How a Small Helical Binder Meets an SH3 Domain-Containing Protein

A tryptophan on one strand of this target gives a binder something broad and greasy to press against. Around it lie a second patch, built from a loop with a leucine at its centre, and a scattering of charged residues of both signs. A good partner has to satisfy all three. The target is an SH3 domain-containing protein from an unclassified member of Candidatus Bathyarchaeota, and the chain used here may be just one domain of it. SH3 domains are small, strand-rich folds best known for gripping proline-rich peptides.

The target chain: MKRQRYRVVKEHRASFPYAMLASEGDEVTVGREDPEMPGWYWCKDGRGIEMWVPSTHLAIDGKKGKFTQDYNSTELDAAVGETVQRLGESLGWIECLNGQWRYGWIPLPKLEHLD

The binder is a 67-residue helical minibinder, and it starts as: QSAAERFERAGAQLRAFFEASVAKGEDIDELRKYLKKTLKKLLKGEDPKKVEDFFEGMMKEWTEALQ

This is the structural model for those sequences.
């Protein structure tokens, strides 16, 4: 099956110098929802890492969340003109893999769909 | 997706996390344990020997790059 491709049309730099890595079934403490990005929750995992997590990846019950799929919060630094392959999509972000096998999320407004 | 593609995607995800975690100053021995557990979950259903060999190769490469 052919994966969708995008071209980077606006530079992206990662917003955080660290990341959260979780597998399906892992638990987090769910905190505040981002007032400007609905569906993104500030969570704390069992290793003490705090990060934004999209509700598409959580089953939320009050302040308790459980991952419904694997999640890696890493963002992909990207220059204009690069091509990336879509691995997934959540709440305005595209999960990407580039031509050098570098992984990370890029905001959809910075991408132009190629196919 | 092919098994080879599945391994490459998992490796790319772990590398991104490894690099960020080392930059944050996390202990490499503890990080190794966490990454191994996570890789086994990411590659659930694959040959455990292949998963172990893949993990050990990645960790050797990445830790040597820090020197």
């Amino acid at each position: 099956m052919k994966r969708q491709r995008y071209r980077v049309v606006k530079e992206h730099r990662a917003s955080f110098p660290y990341a959260m890595l979780a597998s399906e079934g892992d638990e987090v403490t769910v905190g505040r929802e981002d007032p400007e990005m609905p569906g993104w929750y500030w969570c704390k995992d069992g290793r003490g890492i705090e990060m934004w997590v999209p509700s598409t990846h959580l089953a939320i019950d009050g302040k308790k969340g459980k991952f419904t799929q694997d999640y890696n919060s890493t963002e992909l630094d990207a220059a204009v003109g690069e091509t990336v392959q879509r691995l997934g999509e959540s709440l305005g972000w595209i999960e990407c893999l580039n031509g050098q096998w570098r992984y990370g999320w890029i905001p959809l407004p910075k991408l132009e769909h190629l196919d | 997706q092919s098994a080879a593609e599945r391994f490459e995607r998992a490796g790319a995800q772990l590398r991104a996390f490894f690099e960020a975690s080392v930059a944050k100053g996390e202990d490499i021995d503890e990080l190794r344990k966490y990454l191994k557990k996570t890789l086994k979950k990411l590659l659930k259903g694959e040959d455990p020997k292949k998963v172990e060999d893949f993990f050990e190769g990645m960790m050797k490469e990445w830790t040597e790059a820090l020197q």

The tryptophan is target Trp101, and the leucine is target Leu21. In the starting model, helix 1 of the binder runs past both, with binder Glu8 against Trp101 and binder Phe17 against Ala19, Met20 and Leu21. Helix 2 adds binder Tyr34, which also meets Leu21. Everything below, structures and outcomes alike, is computed from predicted models of the interface, not measured in a lab.

1. Variant Gln1 to Arg: binding to the target is predicted to be preserved, level with the starting design, which stays the running best. Binder Gln1 sits in the loop before helix 1 and has no lasting contact. Arg1 comes close to target Arg3, and binder Arg9 loses its contact with target Leu87. Two positive charges side by side offer no obvious attraction, which may be why nothing is gained.

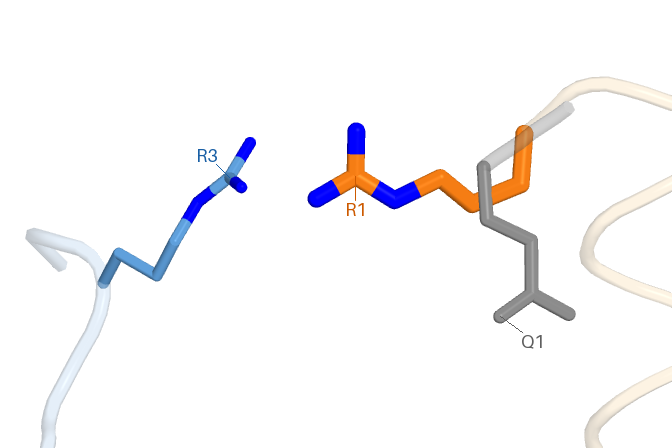
Binder Gln1 to Arg near target Arg3, with the old side chain in gray, the new one in orange and the target residue in blue. Throughout, dashed lines are the polar contacts of just the one model drawn; the text follows the consensus of the predictions, so the two can differ.

2. Predicted affinity after Leu31 to Asp stands below that of the running best, by a plain margin, so the substitution is dropped. Binder Leu31, on helix 2, only grazes target Arg47. The Asp31 model gives no trustworthy placement. An acid near an arginine sounds attractive on paper, so the contacts don't explain this drop.

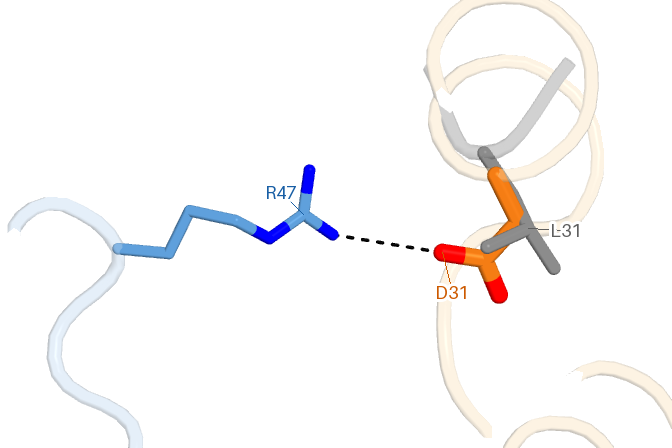
Binder Leu31 to Asp, shown with target Arg47.

3. Under Lys41 to Thr, the interface with the target is predicted to become neither stronger nor weaker, and the running best stays as it was. Binder Lys41, on helix 2, lies against target Ser23. Thr41 is shorter and hardly reaches it. The likely lesson is that this one contact contributes little in the starting design.

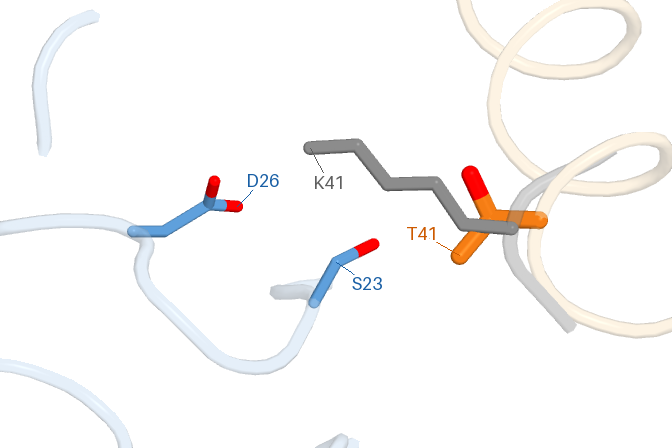
Binder Lys41 to Thr, shown with target Ser23 and Asp26.

4. Let's talk about Ala16 to Gln. It is predicted to hurt binding to the target, and by a large margin, so it is not kept. Binder Ala16 sits midway along helix 1, tucked against target Thr74. With Gln16, the model no longer settles on a reliable arrangement. A probable reason is size: the longer side chain needs room that alanine does not.

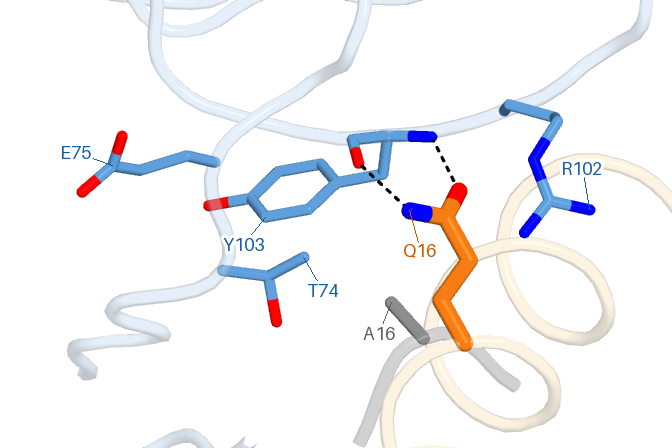
Binder Ala16 to Gln, shown with target Thr74, Glu75, Arg102 and Tyr103.

5. My guess, following the prediction, is that Tyr34 to Trp weakens binding, plainly though not drastically. The running best stands. Binder Tyr34, on helix 2, touches target Leu21 and Arg47, and its side chain hydrogen-bonds to the backbone of Leu21. Trp34 is still aromatic, but its modelled position can't be trusted. Its greater bulk is a plausible culprit.

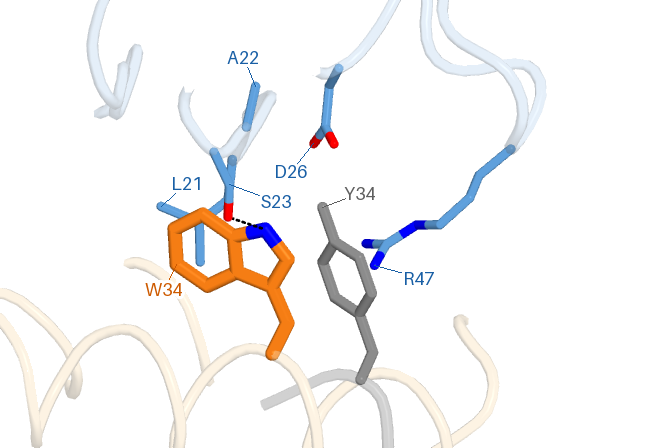
Binder Tyr34 to Trp, shown with target Leu21, Ala22, Ser23, Asp26 and Arg47.

6. Ala16 to Leu / the target: predicted unfavorable, and strongly so. The substitution is discarded. This is the same helix 1 position beside target Thr74, now given a greasy side chain instead of a polar one. Again the model offers no dependable placement. Since polar Gln16 also fared badly, bulk looks like a better explanation than polarity.

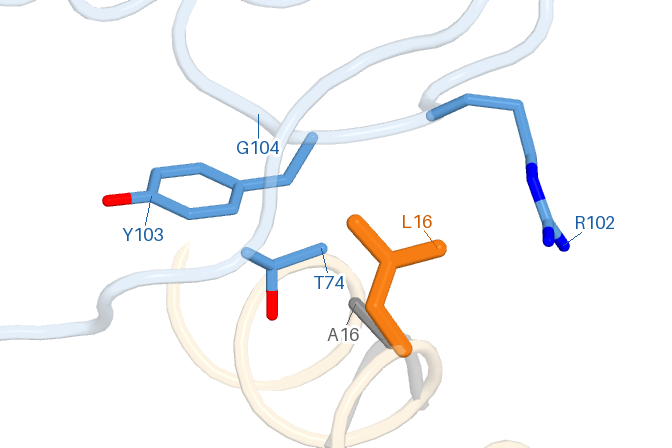
Binder Ala16 to Leu, laid onto the earlier design's pose, with target Thr74, Arg102, Tyr103 and Gly104.

7. Variant Glu5 to Gln: predicted binding to the target is preserved, and the running best does not change. Binder Glu5, near the start of helix 1, just brushes target Gln85. Gln5 has no lasting contact at all. Removing the charge seems to cost little because the residue was doing little here.

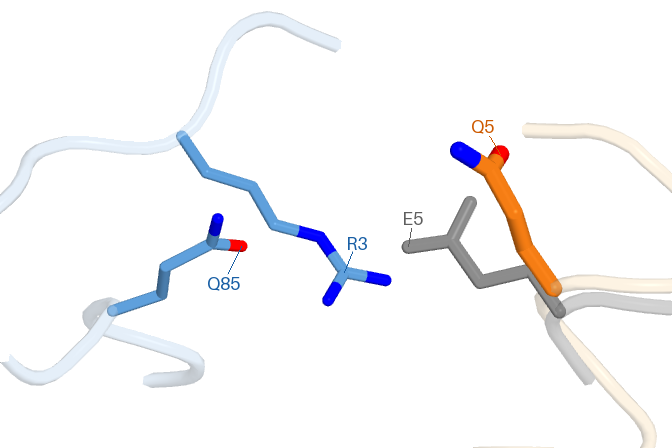
Binder Glu5 to Gln, shown with target Arg3 and Gln85.

8. Predicted affinity after Tyr34 to Phe stands above that of the running best, by a plain margin, so Phe34 is carried forward. The substitution removes the side chain's hydrogen bond to the backbone of target Leu21 but keeps the contacts with Leu21 and Arg47. Perhaps a fully nonpolar ring simply suits the leucine better, enough to outweigh the lost bond.

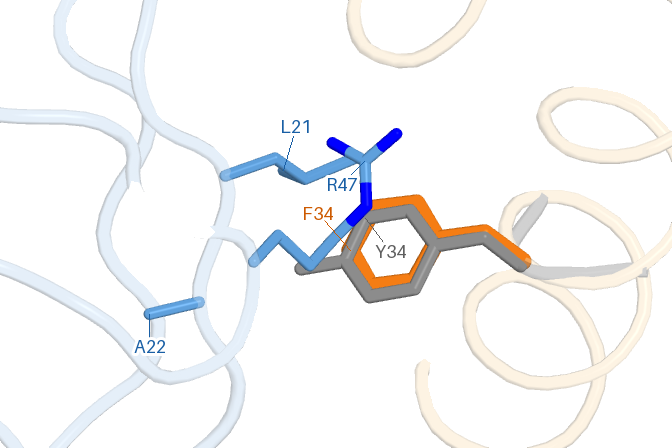
Binder Tyr34 to Phe, shown with target Leu21, Ala22 and Arg47.

9. Under Ala12 to Val, Glu26 to Leu and Lys41 to Arg together, the interface with the target is predicted to become much weaker. None is kept. In the running best, binder Ala12 skims target Leu97, Trp101 and Tyr103, binder Glu26 forms a salt bridge with target Arg47, and binder Lys41 forms one with target Asp26. None of the three replacements is placed reliably. Leu26 can't keep a salt bridge, which may contribute, but the trio can't be untangled.

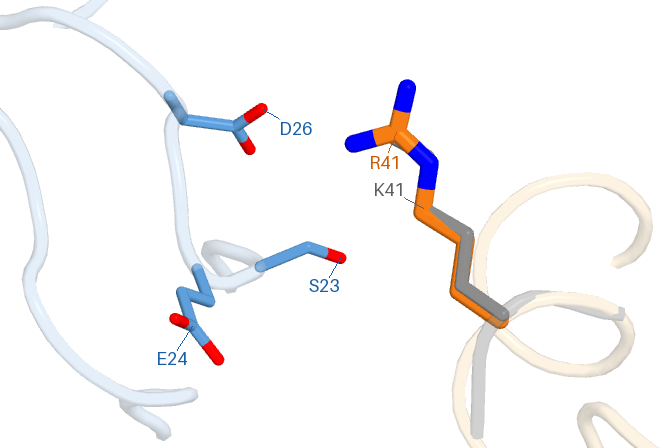
Binder Lys41 to Arg, laid onto the earlier design's pose, with target Ser23, Glu24 and Asp26.

10. Let's talk about Ala20 to Lys, Lys24 to Arg and Glu61 to Asp. Together they are predicted to hurt binding to the target badly, and the running best holds. Binder Ala20 and Lys24, toward the end of helix 1, both rest against target Tyr18, while binder Glu61, on helix 3, has no steady contact. The new model is unreliable at all three. Swapping small Ala20 for a long, charged lysine may crowd the tyrosine, though no substitution was tested alone.

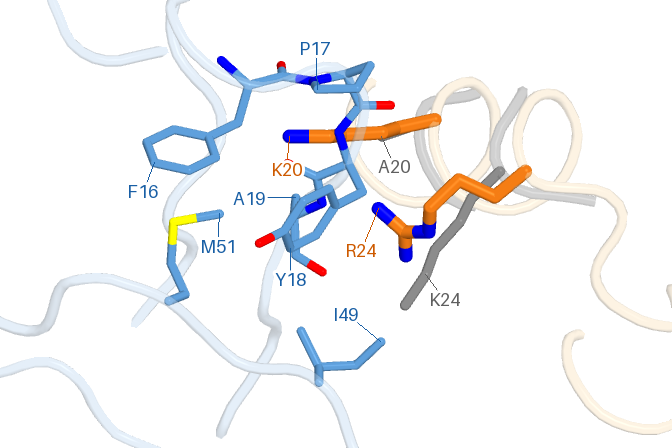
Binder Ala20 to Lys and Lys24 to Arg, laid onto the earlier design's pose, with target Phe16, Pro17, Tyr18, Ala19, Ile49 and Met51.

11. My guess, again following the prediction, is that Glu8 to Asp, Phe17 to Leu and Lys24 to Arg jointly weaken binding by a large margin. All three are dropped. Beforehand, binder Glu8 lies against target Trp101, Phe17 covers Ala19, Met20 and Leu21, and Lys24 meets Tyr18. Afterward, none has a dependable position. Each replacement is chemically mild, so the contacts don't say why the drop is so steep.

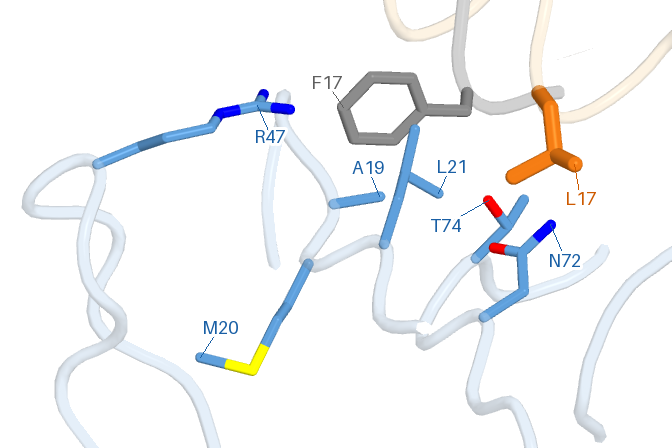
Binder Phe17 to Leu, shown with target Ala19, Met20, Leu21, Arg47, Asn72 and Thr74.

12. Ala16 to Tyr, Glu26 to Ser and Phe34 to Tyr / the target: predicted unfavorable, by a wide margin. The running best remains. Binder Ala16 had been nestled against target Thr74 and Tyr103, Glu26 paired with Arg47, and Phe34 touched Leu21 and Arg47. The new side chains have no reliable placement. Tyr34 merely restores the starting residue, so it probably isn't the whole story; a bulky residue at 16 is a suspect, not a proven cause.

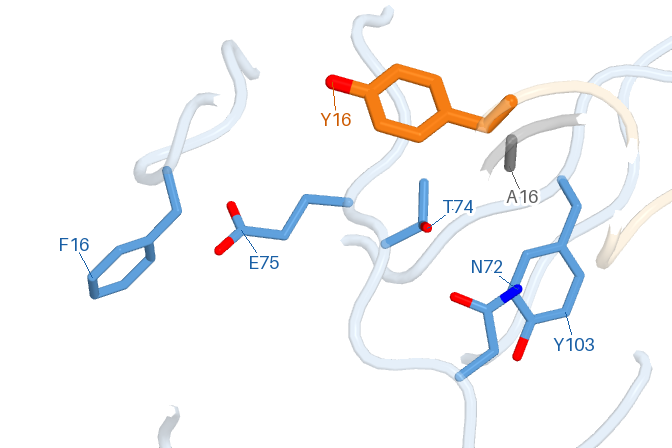
Binder Ala16 to Tyr, shown with target Phe16, Asn72, Thr74, Glu75 and Tyr103.

13. Variant Glu8 to Gln, Phe34 to Ile and Lys41 to Leu: binding to the target is predicted to be greatly diminished, and nothing is carried over. Binder Glu8 had lain against target Trp101, Phe34 against Leu21 and Arg47, and Lys41 had been paired with Asp26. No replacement is confidently placed. Losing the aromatic ring at 34 and the positive charge at 41 could both matter, but the combination hides their shares.

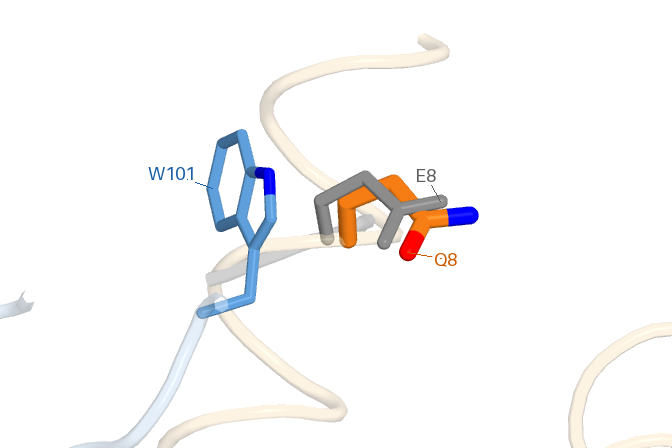
Binder Glu8 to Gln, laid onto the earlier design's pose, with target Trp101.

14. Predicted affinity after Lys24 to Gly stands above that of the running best, plainly so, and Gly24 is carried forward. Lys24 had rested its side chain against target Tyr18. Gly24 gives that up, and its backbone instead hydrogen-bonds with the backbone of target Pro17. With no side chain in the way, the two chains can probably come closer.

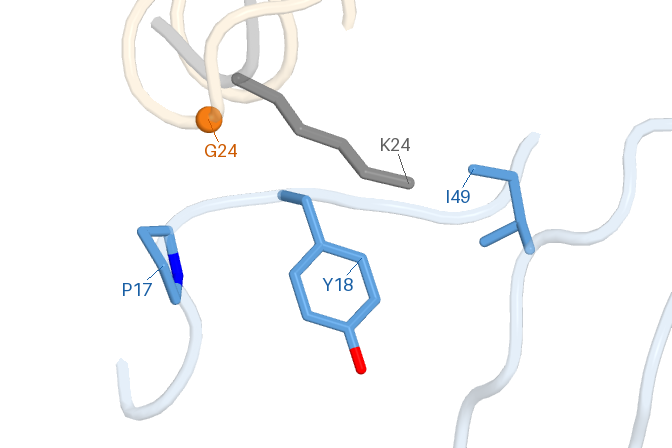
Binder Lys24 to Gly, shown with target Pro17, Tyr18 and Ile49.

15. Under Gln13 to Met, Phe17 to His and Leu42 to Phe, the interface with the target is predicted to become much stronger, and all three join the running best. Met13 keeps its backbone hydrogen bond to target Asn72 and now touches Tyr71, Asn72 and Tyr103. Phe42 covers Leu21, Ala22, Ser23 and Asp70, where Leu42 only skimmed Asp70. His17 keeps Leu21 but loses Ala19 and Met20. The whole pose shifts too: binder Glu8 gains a salt bridge with target Arg3, while Gly24 loses its bond to Pro17. Added nonpolar contact is a fair explanation, but the trio shares the credit.

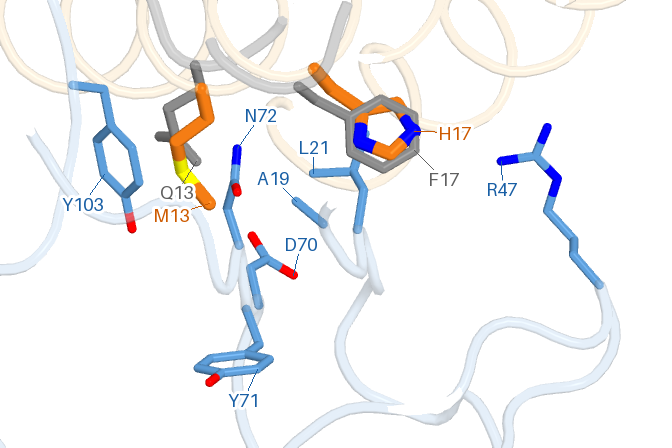
Binder Gln13 to Met and Phe17 to His, shown with target Ala19, Leu21, Arg47, Asp70, Tyr71, Asn72 and Tyr103.

16. Let's talk about His17 to Phe. It isn't predicted to change binding to the target, so the running best keeps His17. Phe17 recovers target Ala19 and Met20 alongside Leu21, while binder Ala16 loses its contact with Tyr103. These changes may offset each other. It also suggests that His17 was not what drove the preceding gain.

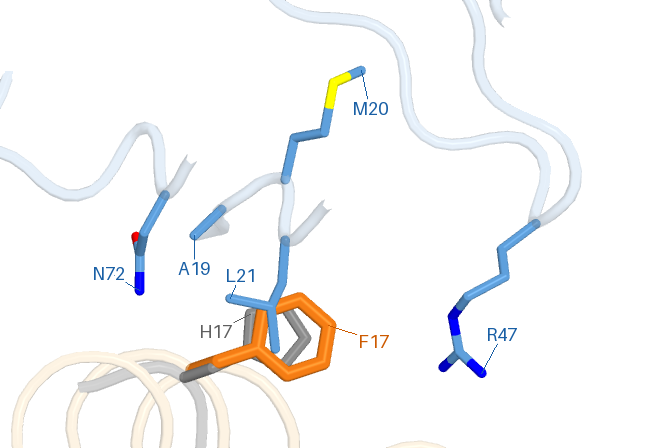
Binder His17 to Phe, shown with target Ala19, Met20, Leu21, Arg47 and Asn72.

The overall best is therefore the design with Met13, His17, Gly24, Phe34 and Phe42, predicted to be far better than the starting point: QSAAERFERAGAMLRAHFEASVAGGEDIDELRKFLKKTLKKFLKGEDPKKVEDFFEGMMKEWTEALQ

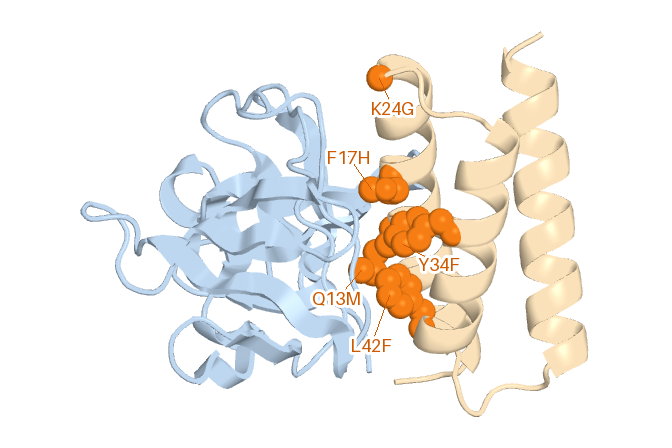
The whole final complex, with the target in pale blue, the binder in pale orange and the side chains that differ from the start as orange spheres.

What does this target want from a binder? Around target Leu21, the predictions favor nonpolar aromatic side chains on helix 2. Phe34 outranks Tyr34, which outranks Trp34, so a ring of modest size looks best. Phe42 widens that patch, and Met13 does similar work beside Tyr71, Asn72 and Tyr103, though those two arrived together and their separate value is unknown. Position 17 is forgiving: His and Phe come out level.

Position 16 calls for something small. Gln and Leu each fail there alone, and Tyr fails in company, so alanine is the safe choice. At 24, glycine is favored over lysine, even though its bond to Pro17 disappears in the final pose. Around target Trp101, the final model gathers binder Ala12, Arg15, Met58 and Trp62.

Charges should be matched to their partners. The final model pairs binder Glu8 with target Arg3, Arg9 with Glu95, Glu19 with Arg102, Glu26 with Arg47, and Lys41 with Asp26. Keeping these pairs is sensible but not proven essential: Thr41 cost nothing in the starting design, and changes at 8 and 26 were only tried in groups. What the predictions advise against most clearly is bulk at 16, tryptophan at 34 and aspartate at 31.